# Designing a minibinder for a Streptomyces lipocalin

The target is a lipocalin/fatty-acid binding family protein from Streptomyces.

Target sequence: MSERLFMIAGKYDLLSDPSDKFYDEFLQAAGVSEAHREAWNMIRPSMEIIRSEGDQWLIKTTSELSNEETLFTSGVETPTQFFGADTDSVFTVEGSTKIVHKFTAGGKESQIVYEFAPDGMTSTHASQGKAAVRKYKRVA

Starting binder sequence: VREREREIEELRRKMLAALILFLLLFFERMYRMASNGESREDIEDAEKKFKKLFKRFKKKFKKKIEEIEEEAEREQ

All structures and binding outcomes here are predicted by computation, not measured in a laboratory.

## Step 1: Positions 10, 29 and 50

Are the binder mutations E to K at position 10, R to Y at 29 and F to Y at 50 likely to reinforce the interaction?

Prediction: No, it is likely left as is, so the starting design remains the baseline.

On the binder's first helix, Y29 trades a hydrogen bond to the backbone of target E64 for packing against L65, S66 and N67, perhaps an even exchange. On the second helix, Y50 keeps phenylalanine's contact with target L65. Position 10 makes no lasting contact either way.

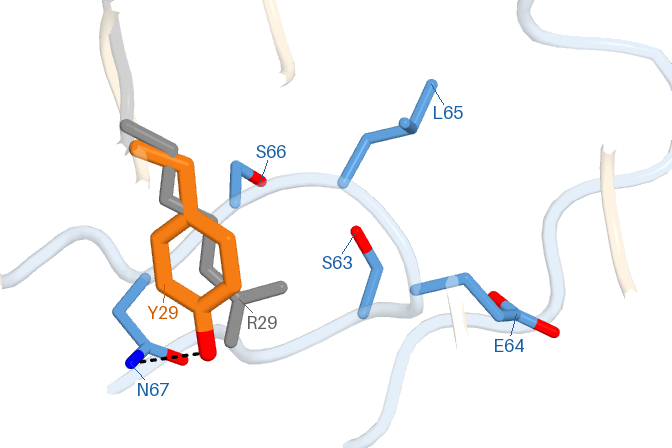
R to Y at position 29 near target S63 to N67, with the old side chain gray, the new one orange and target residues blue. The close-ups each come from a single predicted structure, whose polar contacts are dashed; only those that persist from model to model count as bonds in the text.

## Step 2: Positions 25 and 53

In what direction, if any, would L to Q at position 25 and L to R at 53 move binding?

Prediction: Downward. The baseline stays.

Binder L25 rests against target W40, and L53 against M42, I43, E64 and L65. The variant has no reliable placement on the target, plausibly because polar groups fit this largely greasy surface poorly.

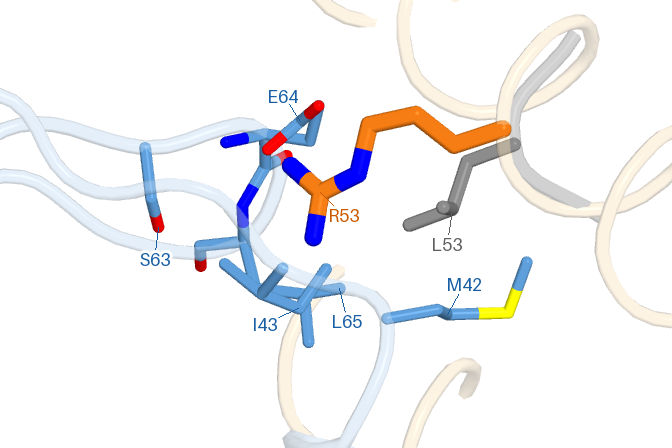
L to R at position 53, overlaid on the earlier design's pose, near target M42, I43, E64 and L65.

## Step 3: Positions 25, 56 and 57

Would L to F at position 25, R to A at 56 and F to G at 57 compromise the binder's hold?

Prediction: Yes, probably. None is kept.

No dependable pose emerges. Alanine cannot form R56's salt bridge with target E64, glycine removes the ring touching M42 and tends to destabilize helices, and phenylalanine might crowd W40. Any of these could contribute.

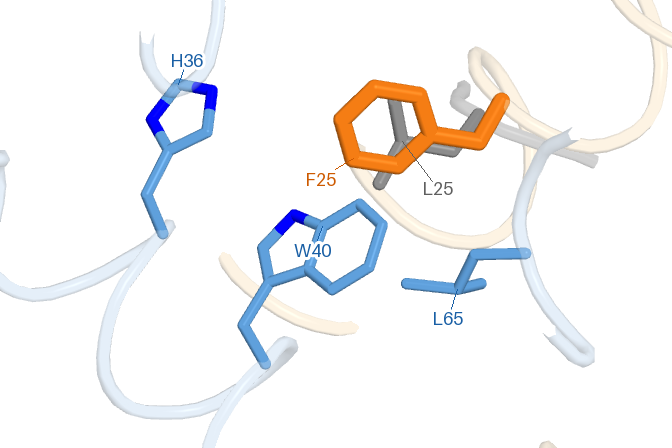
L to F at position 25 near target H36, W40 and L65.

## Step 4: Positions 29 and 59

With R to K at position 29 and K to I at 59, does the binder hold more tightly or more loosely?

Prediction: More tightly. Both mutations enter the baseline.

The backbone hydrogen bond from position 29 moves from target E64 to S63, and the lysine also lies along L65, S66 and N67. Binder L25 picks up target L65, while R56 exchanges its E64 salt bridge for contact with M42. Position 59 has no stable contact before or after, so K29 is the likelier contributor, though it is not tested alone.

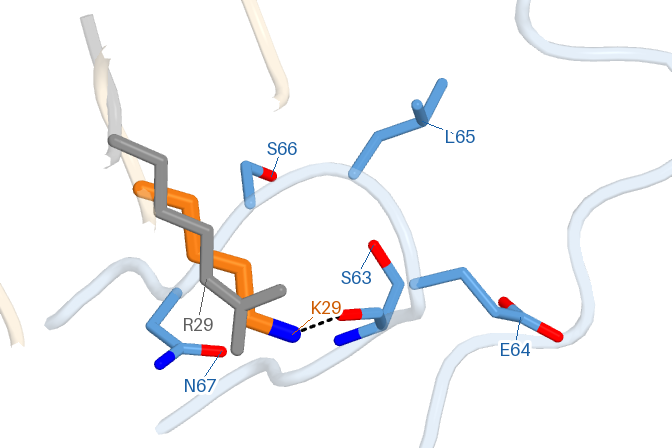
R to K at position 29 near target S63 to N67.

## Step 5: Position 60

Would one anticipate weaker binding from K to N at position 60?

Prediction: No, comparable binding is anticipated. The baseline keeps K60.

This second-helix lysine forms a salt bridge with target E38, hydrogen-bonds to N41 and touches M42. The shorter asparagine only grazes M42, and binder R56 loses that residue too. The contacts do not explain why so much loss costs so little.

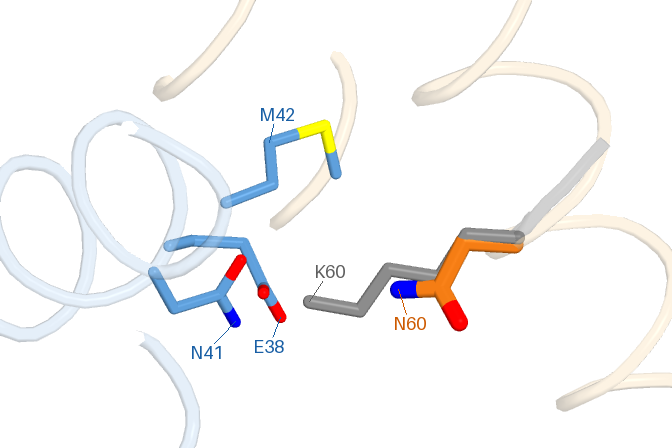
K to N at position 60 near target E38, N41 and M42.

## Step 6: Positions 29 and 50

Are K to A at position 29 and F to L at 50 likely to reinforce the interaction?

Prediction: No, they likely undermine it, and both are dropped.

The variant's position on the target is uncertain. Alanine cannot reproduce K29's hydrogen bond to target S63, and leucine may cover target L65 less well than F50 does.

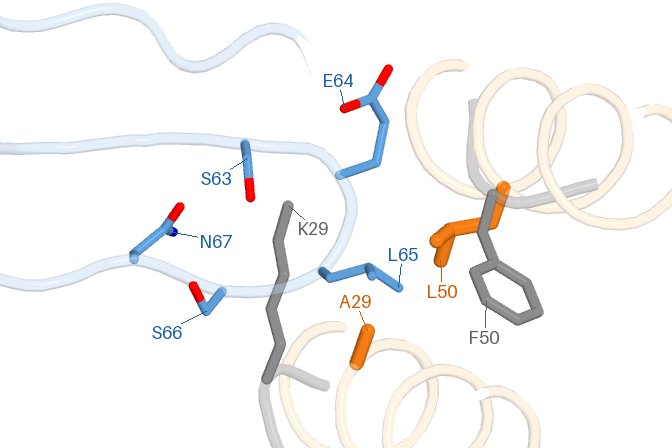
K to A at position 29 and F to L at 50 near target S63 to N67.

## Step 7: Position 57

Which way, if any, would F to V at position 57 move binding?

Prediction: Downward, so F57 stays.

Valine still touches target M42, but binder K29 loses target L65 and K60 loses its hydrogen bond to N41. A small, branched side chain, less comfortable in a helix, may seat the binder differently.

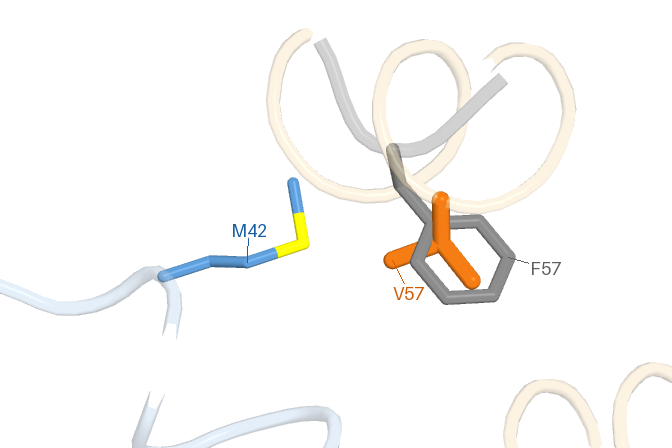
F to V at position 57 near target M42.

## Step 8: Positions 18, 26 and 29

Would A to M at position 18, F to W at 26 and K to R at 29 compromise the hold?

Prediction: Yes, that is likely. The baseline is unchanged.

Binder A18 sits against target E38, while F26 only brushes E64 and L65. Enlarging both may cause crowding, and restoring arginine may forfeit K29's fit beside target S63. Without a trustworthy pose, these remain conjectures.

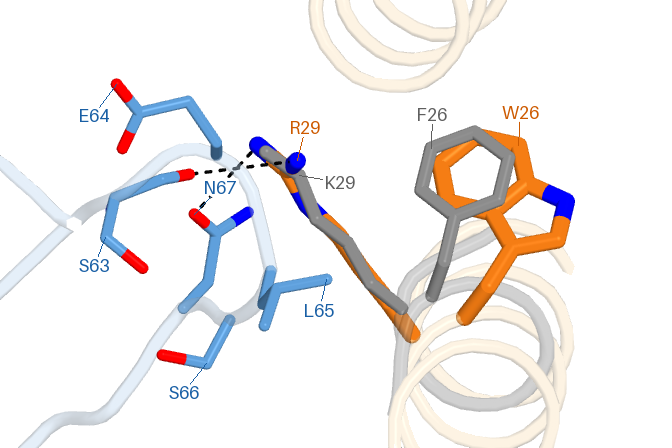
K to R at position 29 and F to W at 26 near target S63 to N67.

## Step 9: Position 22

Does F to M at position 22 make binding tighter or looser?

Prediction: Much tighter. M22 joins the baseline.

Both side chains reach from the first helix to target A39 and L65. Elsewhere, binder M15 gains target E38 and K29 loses L65. These small shifts hardly explain the size of the gain, but flexible methionine may fit the hydrophobic space better than a rigid ring.

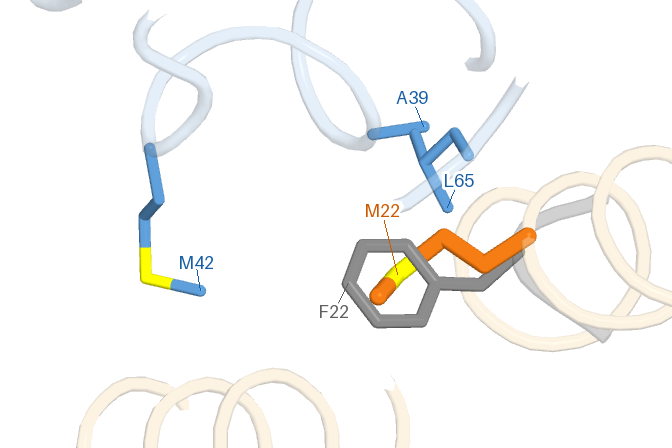
F to M at position 22 near target A39, M42 and L65.

## Step 10: Positions 25, 57 and 60

Would one anticipate weaker binding from L to M at position 25, F to M at 57 and K to R at 60?

Prediction: Yes, weaker binding is anticipated. None is adopted.

Binder M25 keeps target L65 but loses W40. R60 keeps M42 but loses the bonds to E38 and N41. M57 extends from M42 to E38 and A39, and binder F61 gains E38 as M15 and A18 leave it. Since step 5 tolerates losing K60's bonds, the missing W40 contact may matter more.

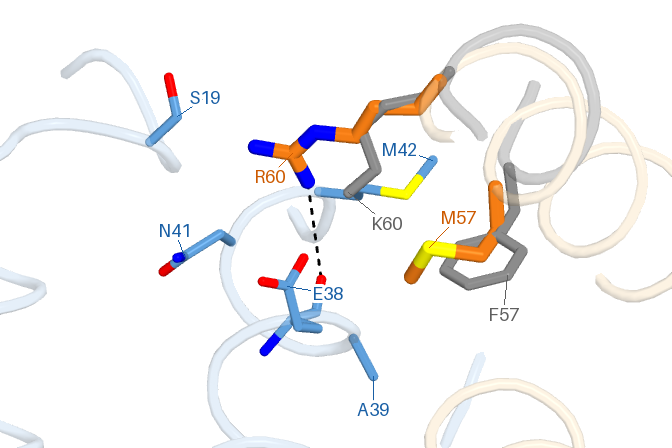
K to R at position 60 and F to M at 57 near target E38, A39, N41 and M42.

## Step 11: Position 72

Is A to L at position 72 likely to reinforce the interaction?

Prediction: No, it likely stays as is, and A72 remains.

Near the end of the second helix, neither residue engages the target, so the extra hydrophobic surface apparently finds no partner.

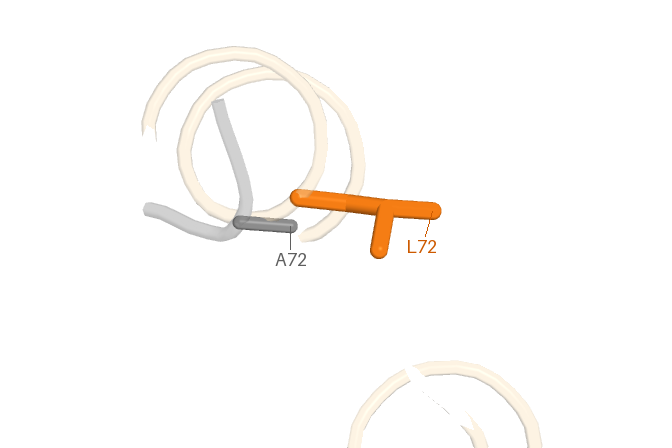
A to L at position 72, with no target residue close enough to draw.

## Step 12: Position 10

In what direction, if any, would E to R at position 10 move binding?

Prediction: It essentially stays put, as does the baseline.

Neither side chain makes a persistent target contact. In this setting, reversing the charge appears to accomplish little.

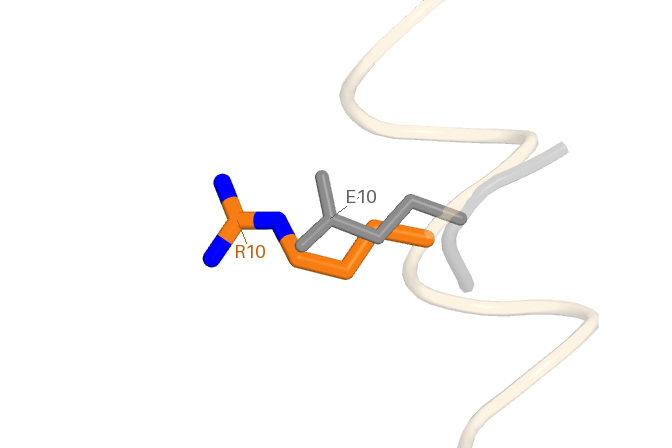
E to R at position 10, with no target residue close enough to draw.

## Step 13: Positions 15, 22 and 26

Would M to N at position 15, M to Y at 22 and F to N at 26 compromise the hold?

Prediction: Yes, probably severely. All are discarded.

Binder N15 loses target E38, and N26 only skims L65. Y22 keeps A39 and L65 and adds a hydrogen bond to A39's backbone. Binder L21 and F57 gain target A39 and E38 respectively, but K60's salt bridge disappears. The returning ring at 22 is a suspect, given step 9, though asparagines could also weaken the helix.

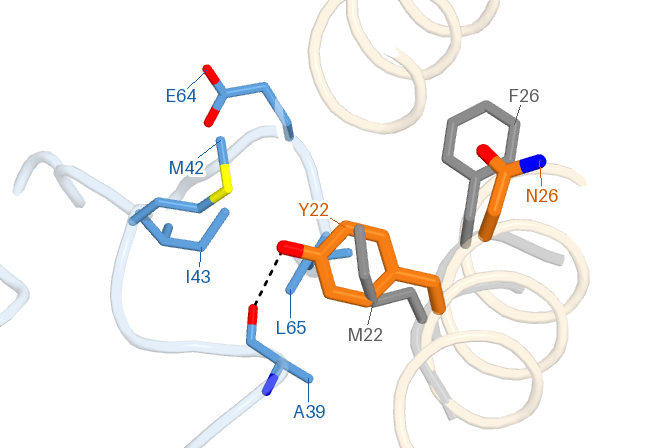
M to Y at position 22 and F to N at 26 near target A39, M42, I43, E64 and L65.

## Step 14: Position 18

Does A to K at position 18 make binding tighter or looser?

Prediction: Far looser. A18 stays.

Alanine nestles against target E38 and A39. Lysine forms a salt bridge with E38 but loses A39. Meanwhile, binder K14 loses its packing with target E34, M15 leaves E38, and K60's bridge to E38 breaks. A long side chain in this tight spot seems to displace its neighbours.

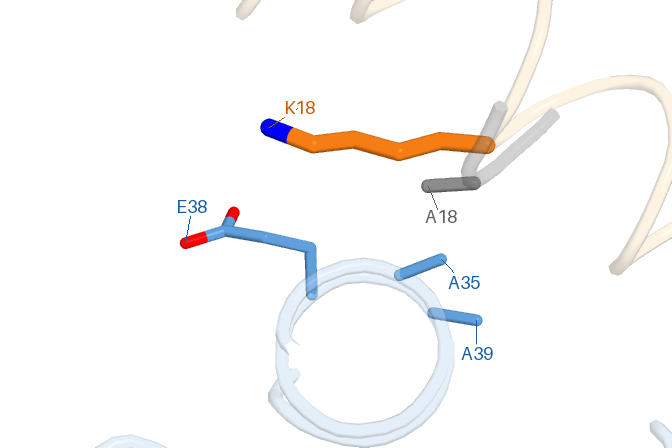
A to K at position 18 near target A35, E38 and A39.

## Step 15: Positions 10, 14 and 32

Would one anticipate weaker binding from E to R at position 10, K to L at 14 and R to K at 32?

Prediction: No, better binding is anticipated. All three enter the baseline.

Binder K14 touches and forms a salt bridge with target E34. Leucine instead spreads across E34, A35 and E38 on the target's helix, and R10 takes over the bridge. Binder F57 and F61 gain E38 as M15 and A18 withdraw, while position 32 still only brushes target N67 and E68. R10 alone changes little in step 12, so it may need L14 to free E34, although no variant isolates L14 or K32.

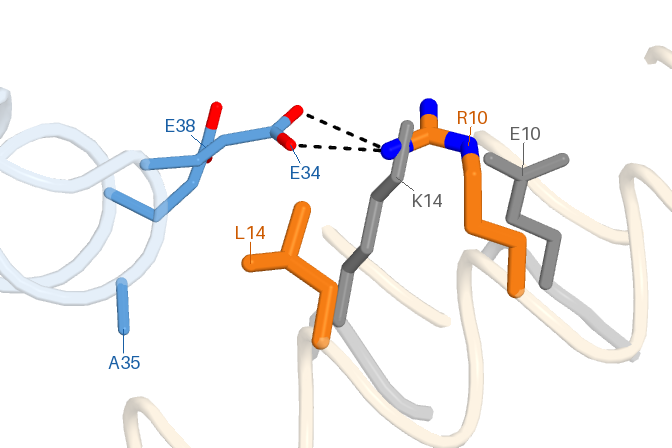
K to L at position 14 and E to R at 10 near target E34, A35 and E38.

## Step 16: Positions 14, 18 and 61

Are L to I at position 14, A to L at 18 and F to L at 61 likely to reinforce the interaction?

Prediction: No, they likely undermine it greatly. The baseline stands.

Binder I14 retains only target E34, and L61 loses E38. L18 presses against A35, E38 and A39, which alanine only grazes. As in step 14, bulk at 18 may push other side chains away.

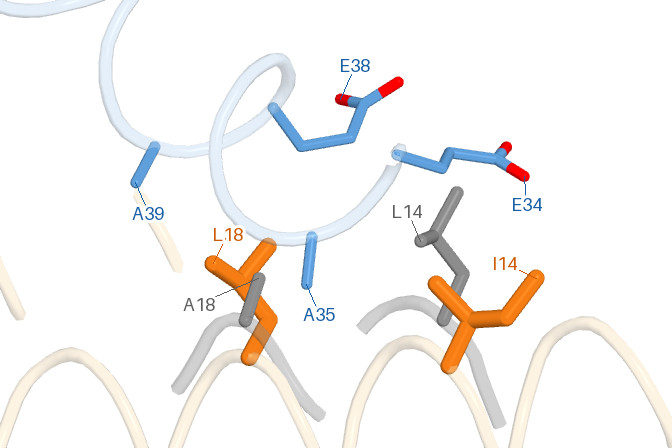
A to L at position 18 and L to I at 14 near target E34, A35, E38 and A39.

## Step 17: Positions 14, 26 and 57

Which way, if any, would L to I at position 14, F to V at 26 and F to E at 57 move binding?

Prediction: Sharply downward. None carries forward.

No credible pose is found. Binder F57 lies against target E38 and M42, where glutamate would bring like charges together and remove hydrophobic cover. The branched I14 and V26 may also disturb the first helix or its contacts.

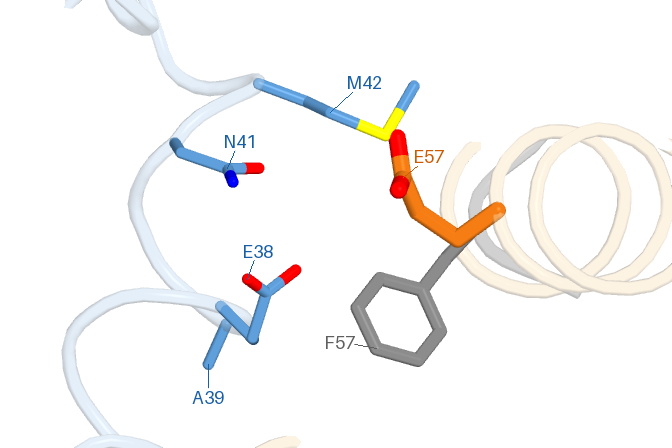
F to E at position 57, overlaid on the earlier design's pose, near target E38, A39, N41 and M42.

## Step 18: Positions 50, 56 and 57

Would F to M at position 50, R to Y at 56 and F to Y at 57 compromise the hold?

Prediction: Yes, probably. The baseline is retained.

Binder M50 still meets target L65, and Y57 still meets E38 and M42. However, Y56 and K60 both lose M42, while binder L53 gains it and A18 gains E38 and A39. Poorer coverage of M42 is one possible cause, but these mixed changes give no clear explanation.

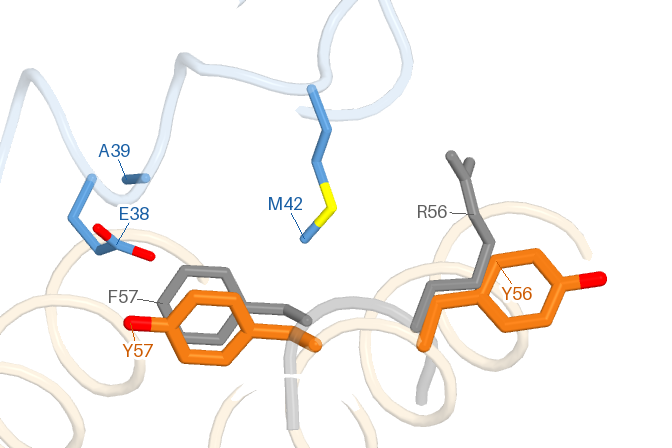
F to Y at position 57 and R to Y at 56 near target E38, A39 and M42.

## The final design

The best design comes from step 15 and carries R10, L14, M22, K29, K32 and I59. It has a confidently modelled interface and is predicted to bind far better than the start.

Final binder sequence: VREREREIERLRRLMLAALILMLLLFFEKMYKMASNGESREDIEDAEKKFKKLFKRFKIKFKKKIEEIEEEAEREQ

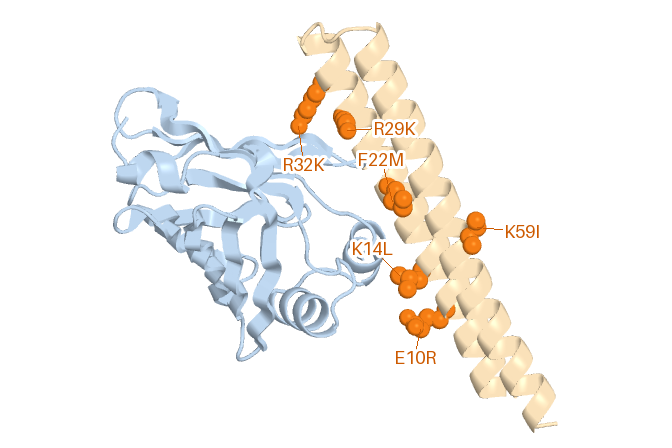
The final complex, with the target pale blue, the binder pale orange and side chains that differ from the start as orange spheres.

## What this target wants

The predictions favor hydrophobic coverage of target A39, W40, M42, I43 and L65, supplied by binder M22, L25, F50, L53 and F57, with R56 also covering M42. The clearest single-mutation evidence supports methionine over phenylalanine at 22 and phenylalanine over valine at 57.

Along the target's helix, they favor a small residue at binder position 18, with L14 against target E34, A35 and E38, L21 against H36, and F61 against E38. Positive side chains complement the acidic residues: binder R10 pairs with target E34, and K60 and K64 with E38, although K60 appears replaceable. At the other edge, binder K29 reaches the backbone of target S63.

The predictions argue against bulk at 18 and, less directly, against polar or charged replacements at 25, 53 and 57 and isoleucine at 14. They also caution against valuing a new salt bridge or hydrogen bond without checking which neighbouring contacts it displaces.